How can antibody loops grip a patch of largely hydrophobic β-strands while accommodating the acidic loops beside it? This is the problem posed by the target, an ATP synthase F1 complex delta/epsilon subunit N-terminal domain-containing protein from Spirochaetota.

Target sequence: MNEFRLVISSCLQIVYEGNVNYCGITTPDGSLGIEAHHEPFFALLREKSEIILKSGSNTRTIQAASGFLSFNENSCLIAAEVL

Starting antibody Fv: VH: QVQLPESGPRLVKPSETLSLTCSVSGESINTDNVYWTWIRQHPGKGLEWIGNILSLGITFYSPSLKTRLTISIDTSKNQFYLRLNSATAADTAVYYCARGVYTERGYRVYLSGMDVWGQGTTVTVSS VL: DIVMTQSPLSLPVTPGEPASISCRSSQSLLTSDGINALDWYLQKPGQSPQLLIYLASNRASGVPDRFSGSGSGTYFTLKISRVEAEDVGVYYCMQSLNQLLTFGQGTKVEIK

Computed backbone of the complex, before any changes:
């Protein structure tokens, strides 16, 4: 089980919370896929981009006007302006 | 030219809430690529990070204070705040607010230091 | 938590001579991009802290070039090539690798 905790918030409200095996984002410098046990890092979401998350066989896409991502201790937090 | 004066009561009674305000002047608190920080310094001791608040309201708190701590932002007043519940004498310190900046390198963002600091305000917690 | 340990804790100096302060972290601050998430601050007597060095080796705006930072991974050094009387105060390293920032305990630099 290679999962990590993902929380996505918008306007200080949780839009998604759960364990995932993948989170895909687009930064101003390109697309990035995040898997469990990634090193600590921060990223900005590119304006009007997609957040792609996978849990088991389920895939969900969230549209974001903007956002910030923090990964640490196998936990990912995204604060975004969800469209 | 950015200035960050701290304000609030200088004396707090035990069990009450320690509340401080940082007023941001010389730029908008919504400036891109910055984060807002509280730090404290106990008498005769070193610096202790309290917490950050970033754009979109995301907060990060020191684990030792997390259960008592709230940091919030009011963009209409260009201010951010520290609330520390259930104060004890151990919370006696000089409190600083600060602005930190991001540095973008590749696809990542790095927190590259607190480049503007307030002058500090002393808060004493005693009966 | 990432623990930051400074050495020495007290550093008497003579103006005109070099000075060196070290900082060790309990885990590597080096990212896969080759960036070390470590900053240095100076708190002069009676003043608020000021940023000297960010991301291990970059001088902050207005910081004299006699200050330099180096190191990687778990061991970092701040050097002052020629100490001046105005350089007295307490020097702190701080890690910014994760969202839970931590300071070293400080190194007091004073004129002997």
């Amino acid at each position: 089980m290679n999962e990590f905790r993902l929380v996505i918030s918008s306007c200080l409200q949780i839009v998604y919370e759960g364990n995932v095996n993948y989170c895909g984002i687009t930064t101003p410098d390109g697309s990035l896929g995040i898997e469990a046990h990634h090193e600590p890092f921060f990223a900005l979401l590119r304006e009007k981009s997609e957040i792609i998350l996978k849990s088991g066989s389920n895939t969900r896409t969230i549209q974001a006007a903007s956002g910030f991502l923090s990964f640490n201790e196998n936990s990912c937090l995204i604060a975004a302006e969800v469209l | 030219q950015v200035q960050l004066p701290e304000s609030g009561p200088r004396l707090v009674k035990p069990s009450e809430t320690l509340s401080l305000t940082c007023s941001v002047s010389g730029e908008s608190i919504n400036t891109d690529n910055v984060y807002w920080t509280w730090i404290r310094q106990h008498p005769g001791k070193g610096l202790e990070w309290i917490g950050n608040i970033l754009s979109l309201g995301i907060t990060f708190y020191s684990p030792s204070l997390k259960t008592r701590l709230t940091i919030s932002i009011d963009t209409s007043k260009n201010q951010f705040y520290l609330r520390l519940n259930s104060a004890t004498a151990a919370d006696t310190a000089v409190y600083y607010c600060a602005r930190g900046v991001y540095t973008e390198r590749g696809y990542r963002v790095y927190l590259s230091g607190m480049d503007v600091w307030g002058q500090g305000t002393t808060v004493t917690v005693s009966s | 938590d990432i623990v930051m340990t400074q050495s020495p804790l007290s550093l008497p100096v003579t103006p005109g001579e070099p000075a060196s302060i070290s900082c060790r972290s309990s885990q590597s601050l080096l990212t896969s991009d080759g960036i070390n998430a470590l900053d240095w601050y100076l708190q002069k007597p009676g003043q608020s802290p000021q940023l000297l060095i960010y991301l291990a080796s970059n001088r902050a705006s207005g910081v004299p070039d006699r200050f330099s930072g180096s190191g990687s991974g778990t061991y970092f050094t701040l050097k002052i090539s020629r100490v001046e009387a105005e350089d007295v105060g307490v020097y702190y390293c701080m890690q910014s690798l994760n969202q839970l920032l931590t300071f070293g305990q400080g190194t007091k630099v004073e004129i002997k």

All structures and binding changes here are computed, not measured. H: and L: mark the binder's heavy and light chains, target residues have no prefix, and numbering is sequential along each chain. Each variant is made from the working design, the best so far.

## Variant 1

Following H:phenylalanine 60 to methionine and L:asparagine 98 to tryptophan, how does binding compare with the starting design?

Result: Predicted binding is worse. H:Phe60 originally rests against Ser70 and Leu77, and L:Asn98 against Asn72. The variant cannot be placed reliably, so its contacts are unknown.

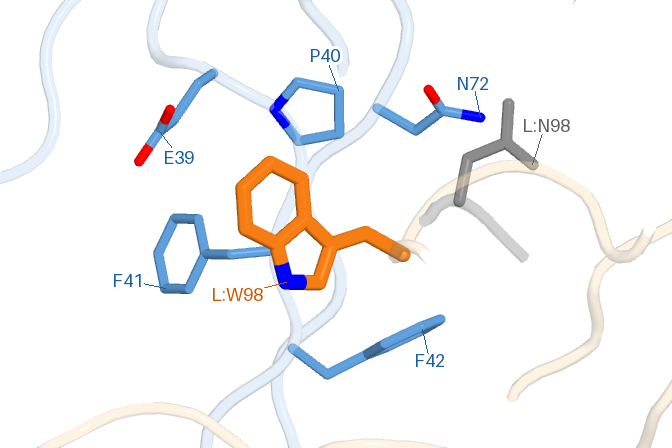
L:asparagine 98 (gray) to tryptophan (orange), with target Pro40, Phe42 and Asn72 (blue). Here and below, any dashes link polar atoms that lie close in one sampled model; some don't hold up in repeat predictions, and the text doesn't count them.

## Variant 2

Would H:aspartate 32 to leucine and H:leucine 56 to phenylalanine improve the binder?

Result: Probably, yes, and both are carried forward. H:Leu56 meets only Ala79, whereas H:Phe56 also covers Ser66, Gly67 and Phe68. A flat ring plausibly suits this patch, though H:Leu32, which remains without a stable contact, may help indirectly.

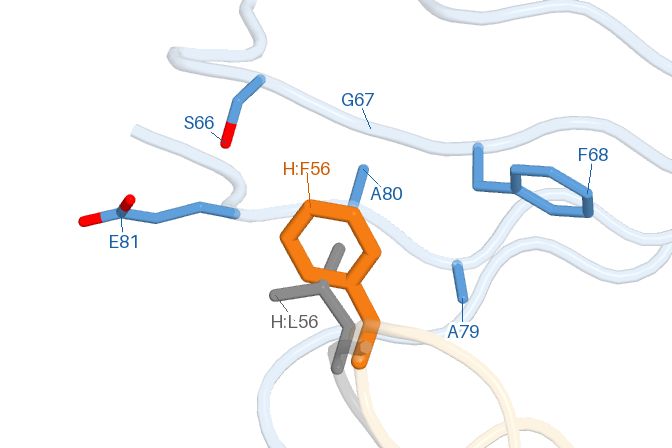
H:leucine 56 to phenylalanine, with Ser66, Gly67, Phe68 and Ala79.

## Variant 3

Do H:phenylalanine 56 to aspartate and H:isoleucine 58 to leucine loosen the binder's hold?

Result: Yes, the predicted hold is greatly reduced. The original pair covers Phe68, Leu77 and Ala79, and no dependable complex emerges without it. Burying a carboxylate there is probably costly.

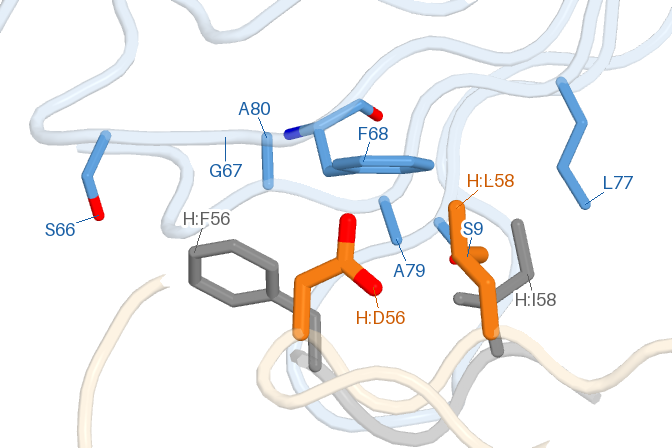
H:phenylalanine 56 to aspartate and H:isoleucine 58 to leucine, overlaid on the earlier pose with Phe68, Leu77 and Ala79.

## Variant 4

With H:glycine 106 to tryptophan, H:arginine 108 to glutamine and L:threonine 31 to serine, is the binder stronger or weaker?

Result: Much weaker, by prediction. Neutral glutamine cannot reproduce the H:Arg108 salt bridge to Glu39, and tryptophan may crowd Asp29. With no trustworthy structure, both explanations are inferences.

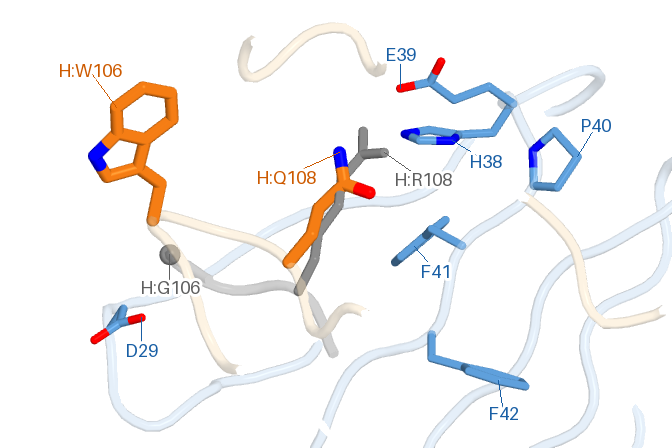
H:arginine 108 to glutamine and H:glycine 106 to tryptophan, with Asp29, Glu39 and Phe41.

## Variant 5

Following H:threonine 103 to isoleucine and L:leucine 101 to phenylalanine, how does binding compare?

Result: Predicted binding is far better, and both mutations stay. Neither position contacts the target steadily, before or after, so the effect may come through loop shape. Elsewhere, H:Leu54 and H:Phe60 gain Phe42, and H:Tyr107 gains a backbone hydrogen bond to Asp29, while H:Leu111 loses its packing against Phe42 and some Glu39 contacts disappear.

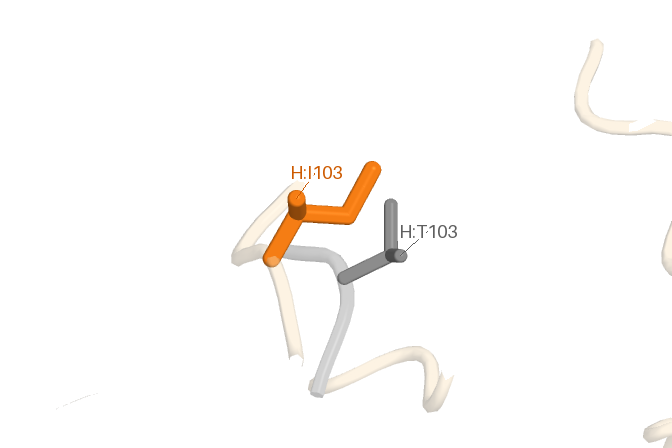
H:threonine 103 to isoleucine, with no target residue close enough to draw.

## Variant 6

Would H:isoleucine 58 to phenylalanine and H:valine 109 to leucine help?

Result: Probably not; modelled binding is worse. H:Phe58 adds Phe42, Leu69, Ser70 and Ala79 to isoleucine's contacts. H:Leu109 keeps the backbone hydrogen bond with Phe42 and reaches Phe68. These broader contacts do not explain the decline.

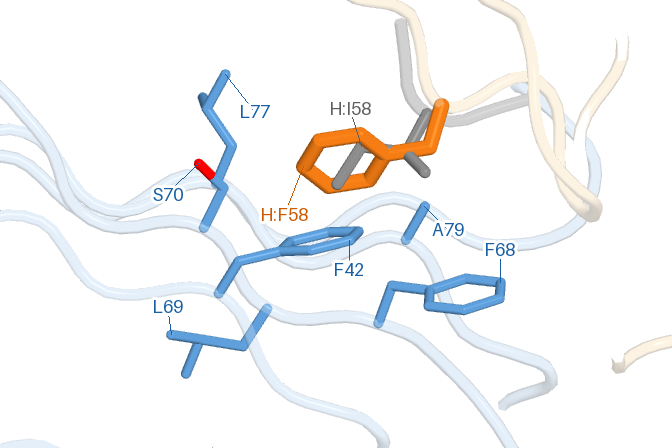
H:isoleucine 58 to phenylalanine, with Phe42, Phe68 and Leu77.

## Variant 7

Do H:valine 109 to leucine and H:serine 112 to valine weaken the hold?

Result: Yes, the computed hold drops sharply. H:Val109 lies along Phe42, Ala43 and Leu44, H:Ser112 has no stable contact, and the variant's placement is uncertain. A second setback involving H:Leu109 suggests that β-branched valine better suits this strand-like pairing.

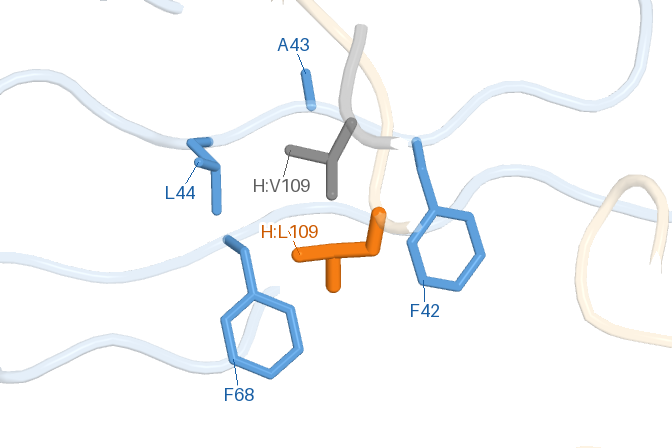
H:valine 109 to leucine, with Phe42, Ala43 and Leu44.

## Variant 8

Is a variant with H:phenylalanine 56 to tyrosine, H:tyrosine 102 to isoleucine and L:asparagine 98 to serine stronger or weaker?

Result: It is predicted to be much weaker. Both original rings lean on Phe68, while L:Asn98 only grazes Pro40. Disturbing the Phe68 contacts may be responsible, but no reliable structure confirms it.

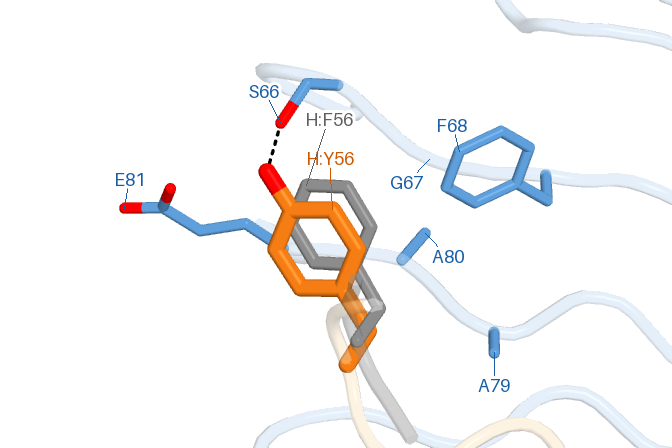
H:phenylalanine 56 to tyrosine, with Ser66, Phe68 and Ala79.

## Variant 9

After H:tyrosine 35 to alanine and H:isoleucine 58 to leucine, how does binding compare?

Result: Predicted binding is comparable, so neither is kept. H:Leu58 adds Phe42 and Ala79 to Phe68 and Leu77, and neither residue at H:35 engages the target steadily. Losses elsewhere, including H:Tyr102 against Phe68, may offset the gains.

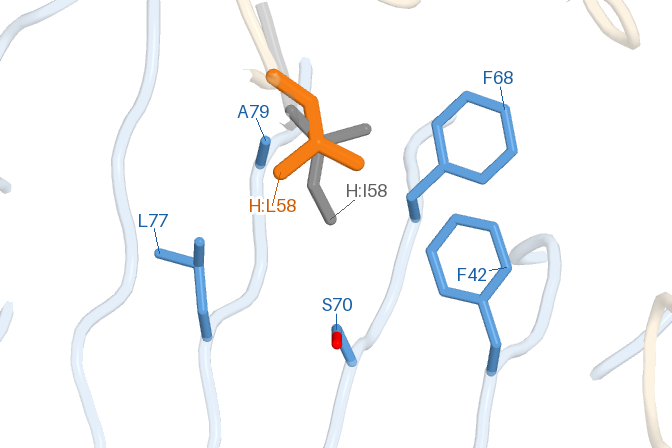
H:isoleucine 58 to leucine, with Phe42, Phe68, Leu77 and Ala79.

## Variant 10

Would H:serine 55 to threonine and H:phenylalanine 60 to leucine make a better binder?

Result: Probably not; the prediction is worse. H:Leu60 keeps Phe42 but loses Ser70, and H:Thr55 gives up a faint contact with Phe68. Spanning Phe42 and Ser70 may take a ring.

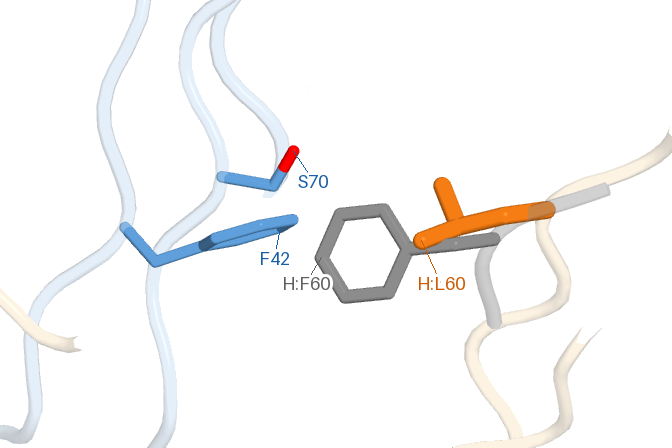
H:phenylalanine 60 to leucine, with Phe42 and Ser70.

## Variant 11

Do H:glycine 57 to isoleucine, H:tyrosine 107 to arginine and L:glutamine 99 to methionine reduce the hold?

Result: Yes, the modelled hold is far weaker. H:Tyr107 normally covers Asp29, Gly30, Leu32 and Phe41, L:Gln99 meets Phe42, and H:Gly57 brushes Leu12. Arginine may replace the ring poorly, although the new contacts are unresolved.

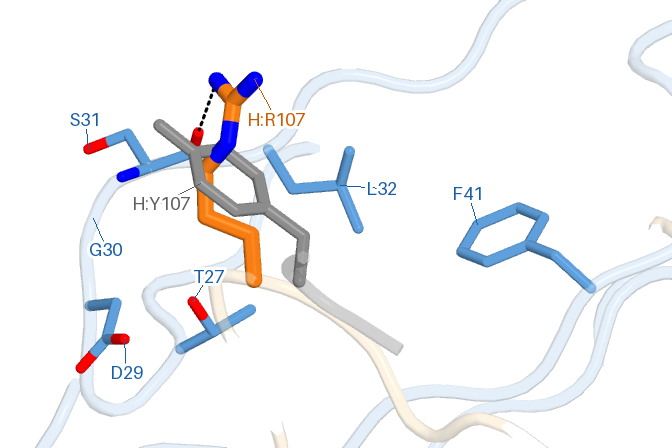
H:tyrosine 107 to arginine, with Asp29, Leu32 and Phe41.

## Variant 12

With H:arginine 108 to glutamine, H:valine 109 to methionine and L:asparagine 98 to valine, is binding stronger or weaker?

Result: Far weaker, as computed. No convincing complex emerges, plausibly because the Glu39 salt bridge is removed just as the neighbouring residue, paired with the Phe42 backbone, changes shape.

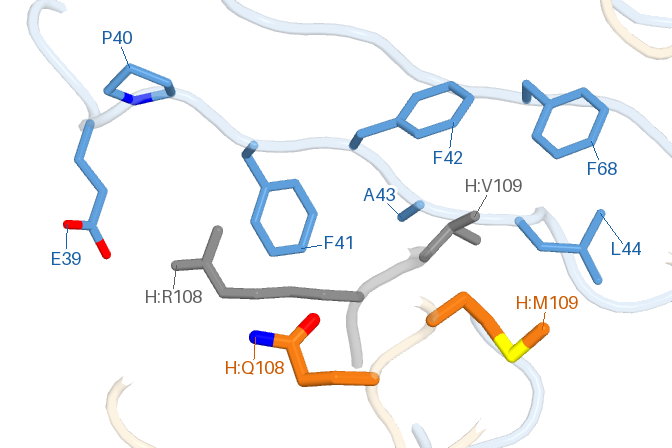
H:valine 109 to methionine and H:arginine 108 to glutamine, overlaid on the earlier pose with Glu39, Phe42 and Leu44.

## Variant 13

Following H:phenylalanine 56 to tyrosine and H:glutamate 104 to valine, how does the binder fare?

Result: It is predicted to bind worse. H:Tyr56 keeps the ring's contacts, hydrogen-bonds to Ser66 and reaches Glu81, while H:104 stays peripheral. The new bond may not repay stripping water from the hydroxyl, and H:Tyr107 loses its bond to Asp29.

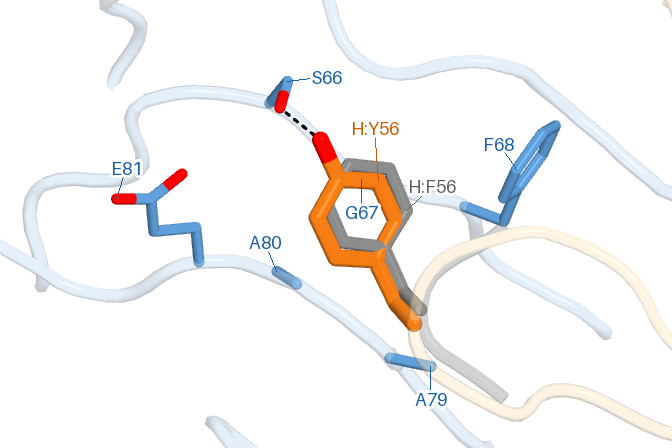
H:phenylalanine 56 to tyrosine, with Ser66, Phe68 and Glu81.

## Variant 14

Would H:phenylalanine 56 to glutamine and H:tyrosine 102 to phenylalanine be an improvement?

Result: Probably not; predicted binding is far worse. H:Gln56 leaves Ser66, Gly67 and Phe68 and only skims Ala79 through Glu81. The H:102 ring trades Phe68 for Phe42 and Leu44. Losing both Phe68 contacts likely matters.

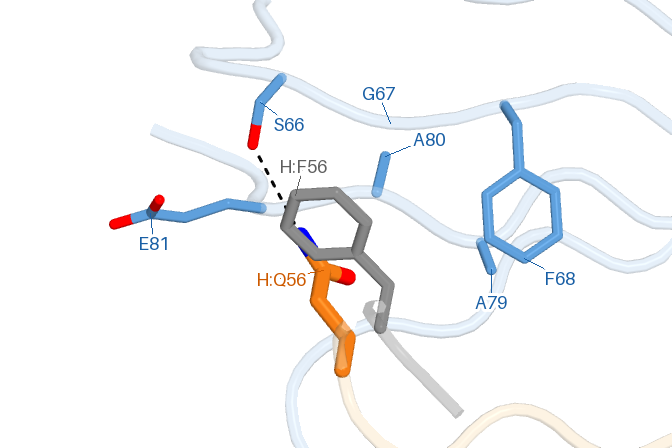
H:phenylalanine 56 to glutamine, with Phe68, Ala79 and Glu81.

## Variant 15

Do H:phenylalanine 56 to glutamine, H:phenylalanine 60 to tyrosine and H:glutamate 104 to tyrosine loosen the grip?

Result: Yes, the expected grip is much looser. The bound arrangement is uncertain, but added polarity where phenylalanines meet Phe68 and Phe42 is a plausible cause.

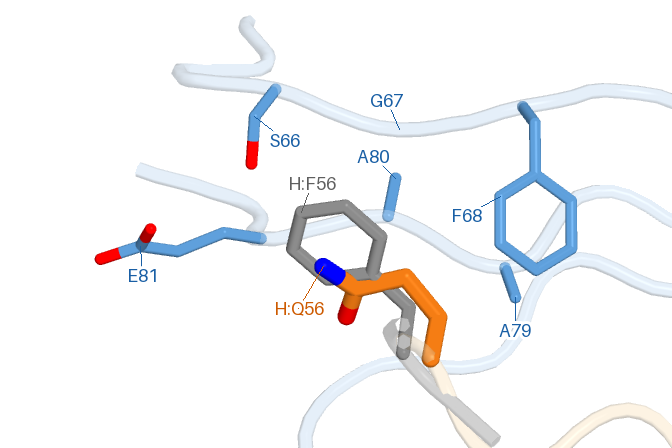
H:phenylalanine 56 to glutamine, with Ser66, Gly67 and Phe68.

## Variant 16

Is a variant with H:arginine 108 to glutamine and H:leucine 111 to aspartate stronger or weaker?

Result: Much weaker, the prediction says. It removes the positive partner of Glu39 and puts a negative charge where leucine brushes Phe42. Either could explain the failure to find a credible complex.

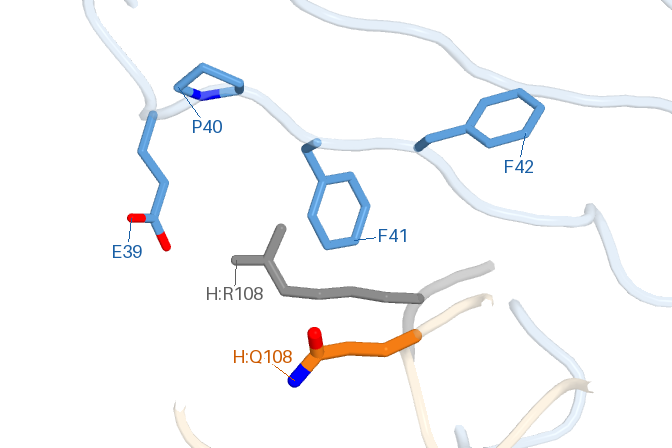
H:arginine 108 to glutamine, overlaid on the earlier pose with Glu39, Pro40 and Phe41.

## Variant 17

After H:phenylalanine 56 to tyrosine, H:arginine 105 to histidine and L:serine 96 to asparagine, how does binding compare?

Result: Computed binding is far worse. H:Tyr56 again bonds to Ser66 but loses Ala80, and L:96 still lacks a stable contact. Asp29 loses both its bond with H:Tyr107 and its glancing contact with H:Arg105, whose charge may be useful there.

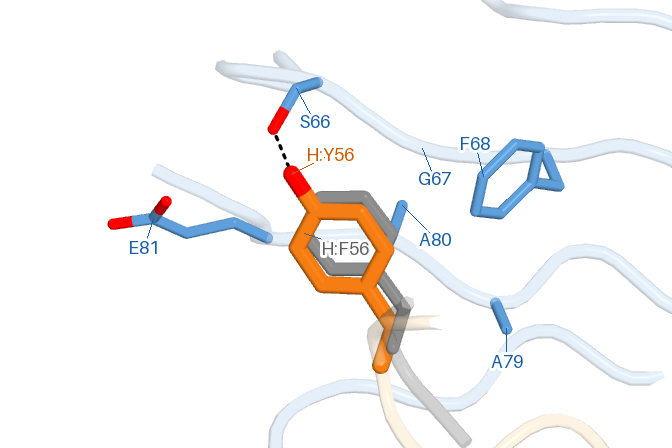
H:phenylalanine 56 to tyrosine, with Ser66, Phe68 and Ala80.

## Variant 18

Would H:serine 55 to lysine, H:glycine 57 to histidine and H:isoleucine 58 to phenylalanine improve binding?

Result: Probably, yes; the predicted gain is large, and all three are kept. H:His57 settles against Leu12, which glycine only grazes. H:Phe58 extends beyond Phe68 and Leu77 to Phe42, Leu69, Ser70, Ile78 and Ala79, while H:55 remains marginal. The wider coverage may outweigh H:Tyr107 losing Asp29 and Gly30. Since H:Phe58 also appears in the poorer variant 6, credit belongs to the combination.

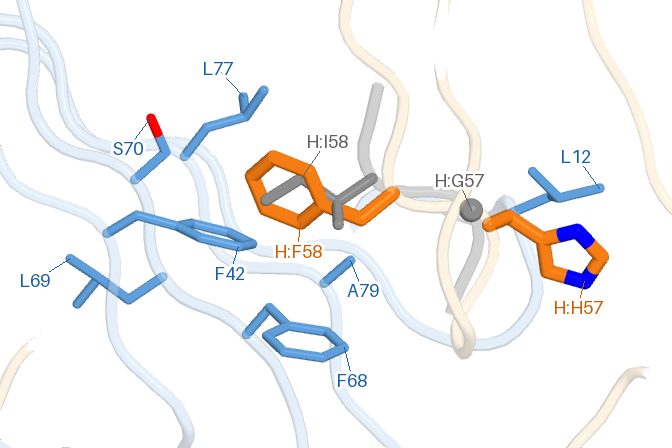
H:isoleucine 58 to phenylalanine and H:glycine 57 to histidine, with Leu12, Phe42, Phe68 and Leu77.

## What the target wants

The best design is variant 18, which inherits the mutations of variants 2 and 5 and is predicted to bind far better than the start.

Final sequence: VH: QVQLPESGPRLVKPSETLSLTCSVSGESINTLNVYWTWIRQHPGKGLEWIGNILKFHFTFYSPSLKTRLTISIDTSKNQFYLRLNSATAADTAVYYCARGVYIERGYRVYLSGMDVWGQGTTVTVSS VL: DIVMTQSPLSLPVTPGEPASISCRSSQSLLTSDGINALDWYLQKPGQSPQLLIYLASNRASGVPDRFSGSGSGTYFTLKISRVEAEDVGVYYCMQSLNQLFTFGQGTKVEIK

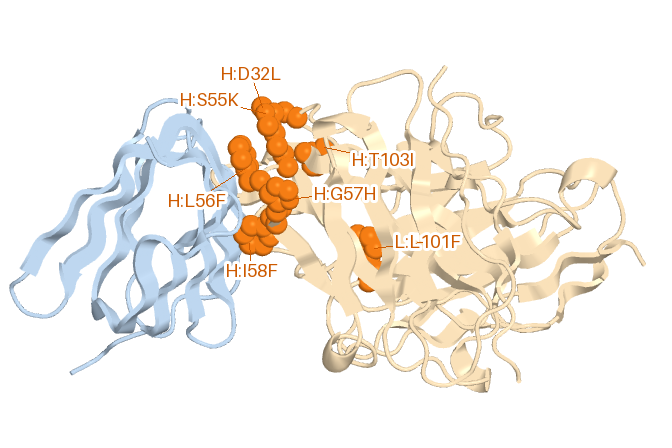
The final complex, with the target pale blue, the binder pale orange and mutated side chains as orange spheres.

The predictions favor broad hydrophobic coverage around target Phe42 and Phe68, supplied by phenylalanines at H:56, H:58 and H:60 together with H:Leu54 and H:Tyr102. H:His57 extends the interface to Leu12, and L:Gln99 adds to the cover on Phe42. In the third heavy-chain loop, they favor the H:Tyr107 ring against Leu32 and Phe41, positive H:Arg108 opposite Glu39, and compact H:Val109 pairing with the Phe42 backbone. Hydrophobic H:Ile103 and L:Phe101 appear, as a pair, to help indirectly.

They disfavor polar or charged replacements at H:56, even tyrosine, as well as replacing H:Phe60, neutralizing H:Arg108 or lengthening H:Val109. Because every variant combines mutations, these preferences for individual positions remain inferences.